# Nanobody replacements against the transcriptional regulator FixK

The target is FixK from Bacillota: MMSILAQKSLLLSSKIRHISKRTTREKLLSYLYEQASASQSTQFIIPFNRQELADYLCVDRSAMSNELSKLQQEGILSFHKSAFKLIEYKQHKN

The starting nanobody, numbered sequentially, is: QVQLVESGGGLVQVGGSLRLSCVVSGSVDDGYFIGWYRQAPGKRREMVADIDYRGTTTYAGSVKGRFTISRDNAKKTSYLQMNNVKPEDTGVYYCRLLDDGEYWGQGTQVTVSS

The predicted pose of the binder on its target:
Amino acid sequence: MMSILAQKSLLLSSKIRHISKRTTREKLLSYLYEQASASQSTQFIIPFNRQELADYLCVDRSAMSNELSKLQQEGILSFHKSAFKLIEYKQHKN
Amino acid sequence: QVQLVESGGGLVQVGGSLRLSCVVSGSVDDGYFIGWYRQAPGKRREMVADIDYRGTTTYAGSVKGRFTISRDNAKKTSYLQMNNVKPEDTGVYYCRLLDDGEYWGQGTQVTVSS
């Protein structure tokens, strides 16, 4: 059973990994792929609205929303509210 | 409030066909995601197929080429067409909807007999 301190450590480590990415696109995809892997599904919900996600990833909300739209147009993902589907998802191995 | 009602389950012979339906009711726009999952006795619930609002589909390897997921937004209904069924397809089939939350139906039993 994971302690509260261990859970906080895992969350902070994940957040540091995502915000270390250089572009908004890289930050978004890194986060979304991690969520898909954790849920073992290409369709999942996230625990953030758009502002909360932008804050979590340390990116501009408008830039993030534009990037999400571009990713959808490119056929990489689709989204609706808090739900996401990764269309060209392949299980990533570290 | 979103409710999902599955129907169309029952007994089907090996190699036969069956079509499951999932009717979506309540306050929901057409942007939701739909998935079909199944659970055999003693096993974990597993994804069978899913479809987004754009019609993009994904299938589990075990059903690819035999099952087809579709949706009719006008009727707020998703279908799972099951062809060439096998004994391992036996289980309770659940419809899942994603938007701001996750919603499940109560499930419909499919039993494949020889």

All structures, and all reported gains and losses, are computational estimates rather than measurements.

## D29L + D99T

The binder's Asp29, in CDR1, hydrogen-bonds to the target's His80, while Asp99, in CDR3, pairs backbone to backbone with the target's Ser82 and Ala83. The mutant's complex is predicted to be less tight than that of the running best, here the starting design. The model cannot place the mutant reliably, so contacts offer no explanation, although leucine cannot make aspartate's side-chain hydrogen bond.

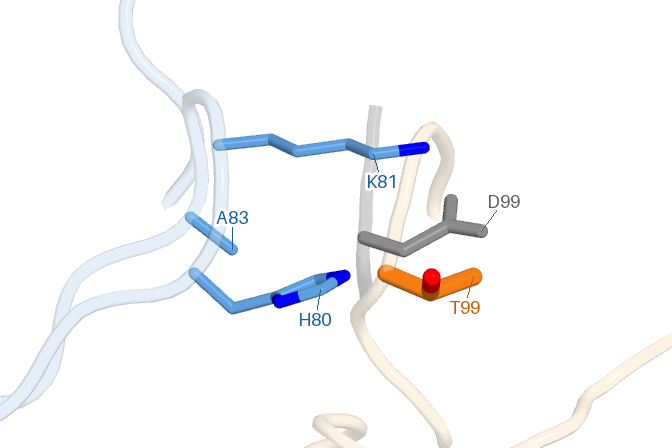
D99T near the target's His80, Lys81 and Ala83, with the old side chain gray, the new one orange and target residues blue. These views use one predicted model apiece and draw its polar contacts as dashes; a bond that most other predictions lack is treated as absent in the text.

## G31D + D52N

The binder's Gly31 (CDR1) grazes the target's His80; Asp52 (CDR2) hydrogen-bonds to the target's Ser78 and rests against Lys85. This mutant is expected to bind less tightly than the running best. Asp31 reaches His80, and Asn52 keeps the old contacts. The binder's Asp99 gains bonds to the target's His80 and Lys81, but its Asp29 and Asp100 lose hydrogen bonds. Removing a negative charge beside Lys85 may also hurt.

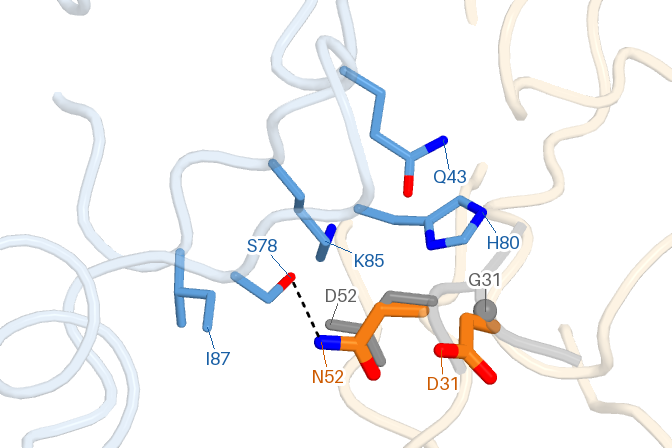
D52N and G31D with the target's Ser78, His80 and Lys85.

## T56Y

Thr56, in the binder's CDR2, lies against the target's Lys85 and Ile87. By the model's reckoning, the mutant is a stronger binder, and it becomes the running best. Tyr56 touches only Ile87, while the binder's Arg54 gains hydrogen bonds to the target's Ser78 and Leu77 backbone. The ring probably covers the hydrophobic isoleucine well and may help settle CDR2.

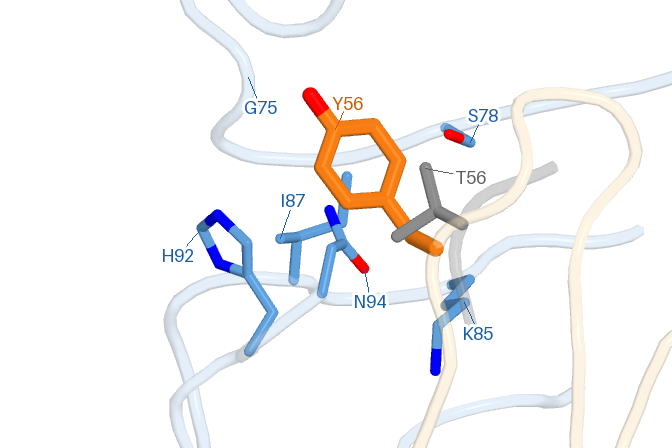
T56Y with the target's Ser78, Lys85 and Ile87.

## F33L + Y53A

The binder's Phe33 (CDR1) spreads over the target's Gln43, Ser78 to His80, and Ala83 to Lys85. Its Tyr53 (CDR2) hydrogen-bonds to the target's Gln72 and the backbone of Phe79, which it also leans against. With these replacements, predicted affinity falls. Leu33 no longer reaches Ser78 to His80, and Ala53 makes no lasting contact. Both smaller side chains leave target surface uncovered, so either could be responsible.

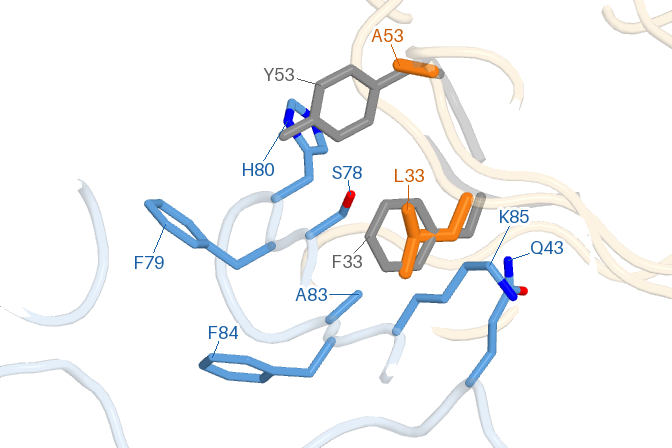
F33L and Y53A with the target's Gln43, Ser78, Phe79 and His80.

## G31K + T58S

The binder's Gly31 only brushes the target's His80, and Thr58 (CDR2) hydrogen-bonds to the target's Lys85. The modelled complex is tighter, so both replacements enter the running best. Lys31 lies against His80, while Ser58 keeps its bond and meets the target's Thr42. The binder's Tyr37, Arg44 and Asp50 gain hydrogen bonds to the target's Ser41, Gln40 and Thr42 respectively, although Asp99 loses its backbone pairing. The binder may sit closer to this target loop, but neither replacement can be credited separately.

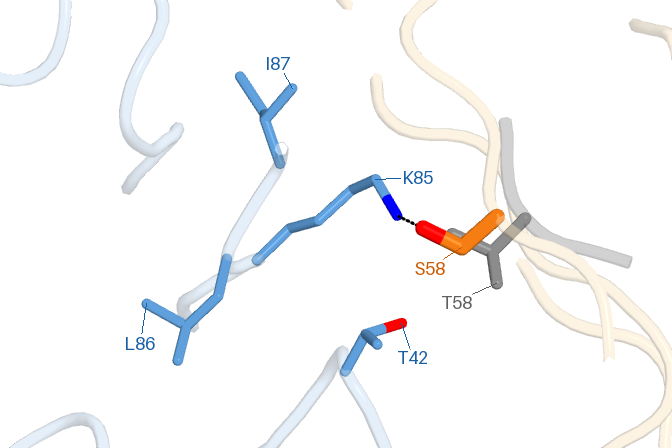
T58S with the target's Thr42 and Lys85.

## Y56E

The binder's Tyr56 rests on the target's Ile87. This mutant is predicted to hold the target less tightly than the running best. Glu56 still touches Ile87, but a charged carboxylate is probably a poorer partner for that hydrocarbon than an aromatic ring.

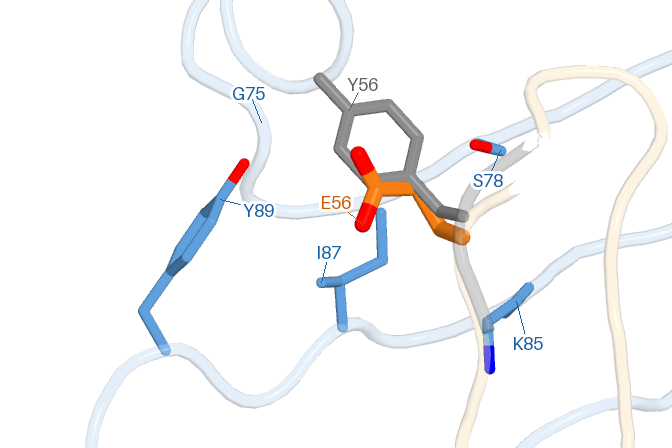
Y56E with the target's Lys85 and Ile87.

## Y56I + G101K

The binder's Tyr56 covers the target's Ile87, and Gly101 (CDR3) skims the target's Ile45. The model rates this mutant a weaker binder than the running best. Ile56 touches Ile87 and the target's Lys85, while Lys101 remains peripheral. Losing the ring may matter, though the added charge could too.

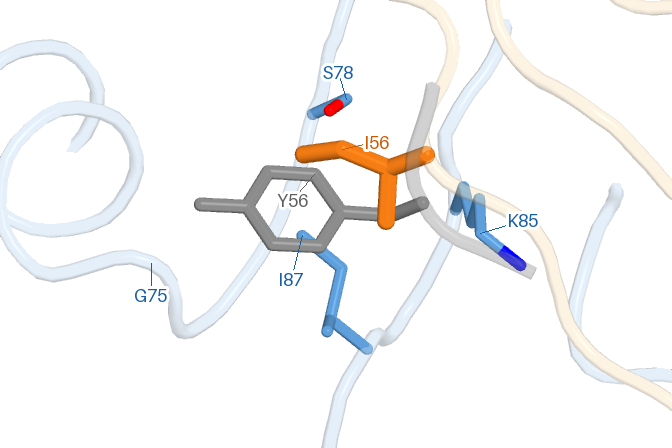
Y56I with the target's Ser78, Lys85 and Ile87.

## D29R + Y53R + S58D

The binder's Asp29 now bonds to the target's His80 and forms a salt bridge with Lys81. Tyr53 bonds to the target's Gln72 and Phe79 backbone, and Ser58 engages the target's Thr42 and Lys85. Computed affinity falls steeply, and no dependable binding arrangement emerges. Arg29 might repel Lys81, but without a structure to trust, the cause remains open.

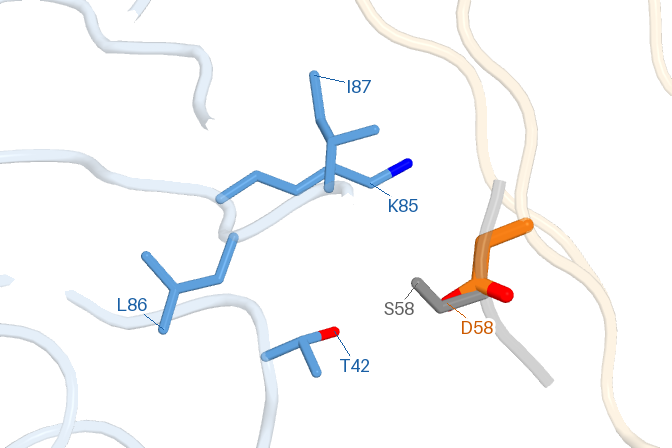
S58D with the target's Thr42 and Lys85.

## Y56W + S58I + D99Y

The binder's Tyr56 contacts the target's Ile87, Ser58 contacts Thr42 and Lys85, and Asp99 lightly brushes the target's His80 to Ala83. The predicted complex is far weaker than that of the running best. Trp56 keeps Ile87 and adds a backbone hydrogen bond to Lys85, and Tyr99 meets His80. However, Ile58 loses the Lys85 hydrogen bond and the Thr42 contact. The binder's Asp29 also loses its bond to His80, and Phe33 and Ile34 lose their hold on the target's Gln43. The added bulk may displace CDR1.

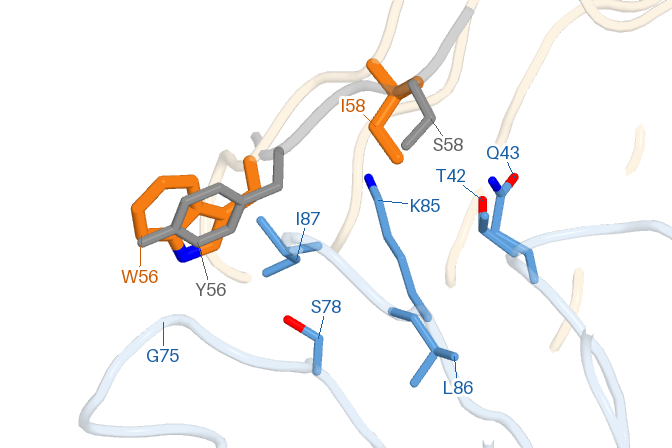
Y56W and S58I with the target's Thr42, Gln43, Lys85 and Ile87.

## D52N

The binder's Asp52 hydrogen-bonds to the target's Ser78 and lies against both it and Lys85. The mutant is expected to bind far less tightly than the running best. Asn52 keeps the hydrogen bond and the Lys85 contact, and the binder's Asp99 regains its backbone pairing. Yet its Asp50 and Ser58 lose the target's Thr42, and Arg54 loses the target's Leu77. Asparagine is about the size of aspartate, so this isolated replacement suggests that the charge matters, perhaps by attracting Lys85 and organizing CDR2.

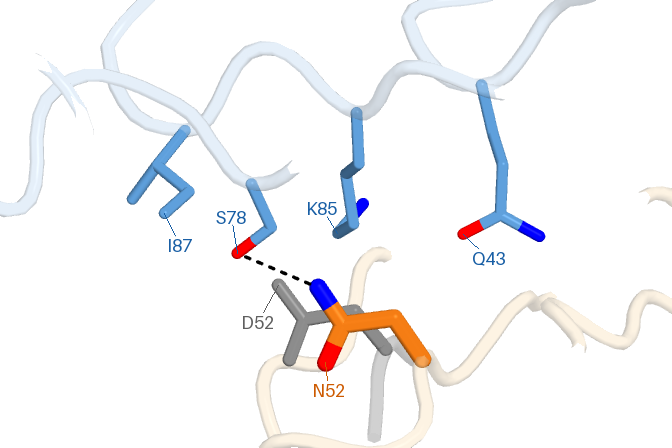
D52N with the target's Ser78 and Lys85.

## Y56I

The binder's Tyr56 again starts against the target's Ile87. By the model's estimate, the mutant is a weaker binder than the running best. Ile56 touches the target's Lys85 and Ile87, while the binder's Ser58 slips off the target's Thr42. This replacement therefore costs something even without G101K. Hydrophobicity alone seems insufficient; tyrosine's flat shape may fit better than branched isoleucine or threonine.

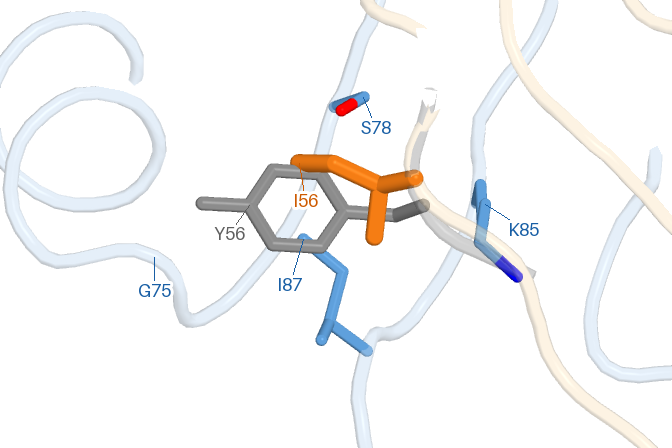
Y56I with the target's Gly75, Ser78, Lys85 and Ile87.

## I34T + G55L + D100E

The binder's Ile34 (CDR1) hydrogen-bonds through its backbone to the target's Gln43, Gly55 (CDR2) has no stable contact, and Asp100 (CDR3) rests against the target's Lys81. With these replacements, predicted affinity rises, and the running best takes all three. Thr34 keeps the backbone bond, Leu55 stays clear of the target, and Glu100 forms a salt bridge with Lys81. The binder's Arg96 gains a bond to the target's Ser41, while Arg44 loses its bond to the target's Gln40. Glutamate's longer reach is a plausible reason, though it is never tested alone.

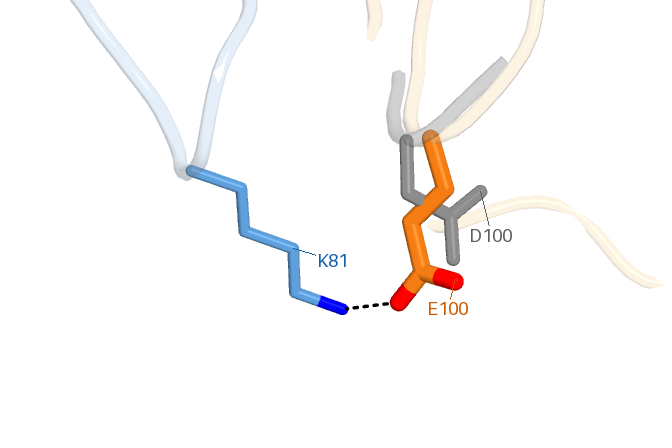
D100E with the target's Lys81.

## K31H + I51H + D99Y

The binder's Lys31 lies on the target's His80. Ile51 (CDR2) just brushes the target's Gln43, as Asp99 does Ile45 and Ala83. The modelled complex is much weaker than that of the running best. His31 keeps the His80 contact, and His51 and Tyr99 remain marginal, but the binder's Asp29 loses both His80 and its salt bridge to the target's Lys81. The damage appears indirect, perhaps through a shifted CDR1.

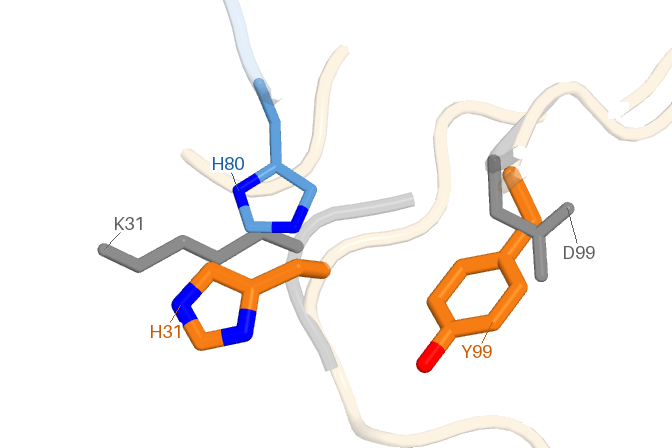
K31H and D99Y with the target's His80.

## T34S + R54S + R96H

The binder's Thr34 bonds through its backbone to the target's Gln43. Arg54 (CDR2) bonds to the target's Ser78 and the backbones of Gln72 and Leu77, and Arg96 (CDR3) to the target's Ser41 and Gln43 backbone. This mutant is predicted to bind far more weakly than the running best. Ser34 keeps its bond, but Ser54 and His96 make no persistent contact. They probably lack the reach of arginine, whose tip can donate hydrogen bonds to several oxygens at once.

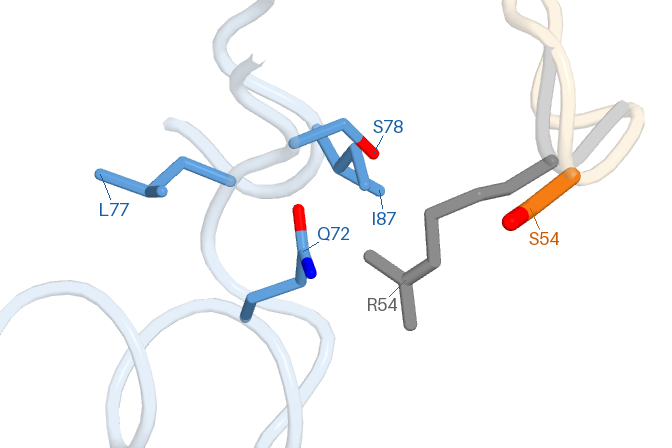
R54S with the target's Gln72, Leu77 and Ser78.

## F33N + D50T + L98R

The binder's Phe33 covers the target's strand surface around Phe79 and Phe84. Asp50 (CDR2) engages the target's Thr42 and Gln43 and forms a salt bridge with Lys85, while Leu98 (CDR3) lies along the target's Gln43, Phe44 and Ile45. The model judges this mutant a much weaker binder and finds no convincing placement for it. Making nonpolar side chains polar and removing a charge partner could each contribute.

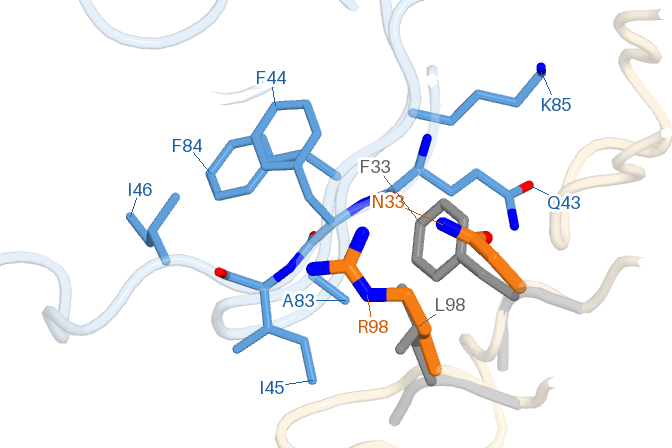
L98R and F33N, with the mutant laid onto the earlier design's pose, near the target's Gln43, Phe44, Ile45 and Phe84.

## F33W + D99A

The binder's Phe33 sits on that same strand surface, and Asp99 grazes the target's Ile45 and Ala83. Computed affinity drops sharply. Trp33 keeps the old contacts, reaches the target's His80 and hydrogen-bonds to its Phe84 backbone; Ala99 only skims Ile45. Although the binder's Tyr56 gains contact with the target's Lys85, Asp52 lies less closely against the target's Ser78, and Tyr53 and Arg54 lose bonds to the target's Gln72 and Leu77 respectively. The larger ring may push CDR2 away, though D99A could share the blame.

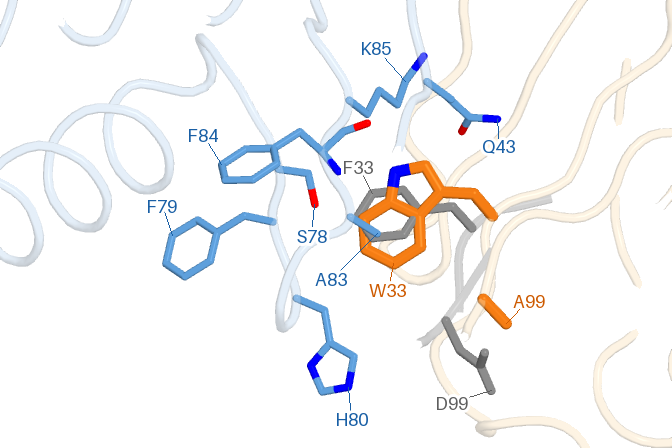
F33W and D99A with the target's Ser78, His80, Ala83 and Phe84.

## The final design

The overall best carries G31K + I34T + G55L + T56Y + T58S + D100E. It is predicted to bind far better than the start, with a confidently modelled interface.

Its sequence is: QVQLVESGGGLVQVGGSLRLSCVVSGSVDDKYFTGWYRQAPGKRREMVADIDYRLYTSYAGSVKGRFTISRDNAKKTSYLQMNNVKPEDTGVYYCRLLDEGEYWGQGTQVTVSS

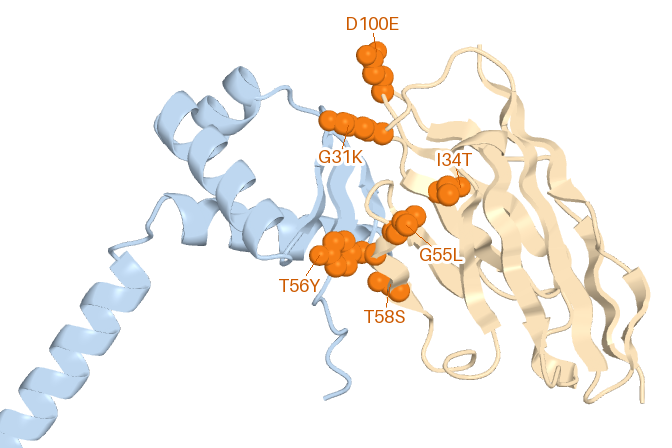
The whole final complex, with the target pale blue, the binder pale orange and side chains that differ from the start as orange spheres.

## What FixK wants from a binder

The predictions favor a nonpolar core, with the binder's Phe33 on the target's strands and Leu98 along the target's Gln43 to Ile45. They also favor acidic partners for the target's lysines: the binder's Asp50 and Asp52 near Lys85, and Asp29 and Glu100 near Lys81.

Around this core, the preferred design uses Tyr53, Arg54 and Arg96 to hydrogen-bond to the target's backbone, Tyr56 to cover the target's Ile87, Lys31 to meet the target's His80, and a small hydroxyl side chain at position 58 to bond with Lys85.

Single replacements give the firmest predicted lessons: keep the binder's charge at 52, and prefer tyrosine at 56 to threonine, isoleucine or glutamate. Combined replacements argue more tentatively against resizing Phe33, shortening Arg54 or Arg96, or replacing Asp29 or Asp99. Above all, the predictions discourage gaining a local contact at the expense of hydrogen bonds elsewhere in the interface.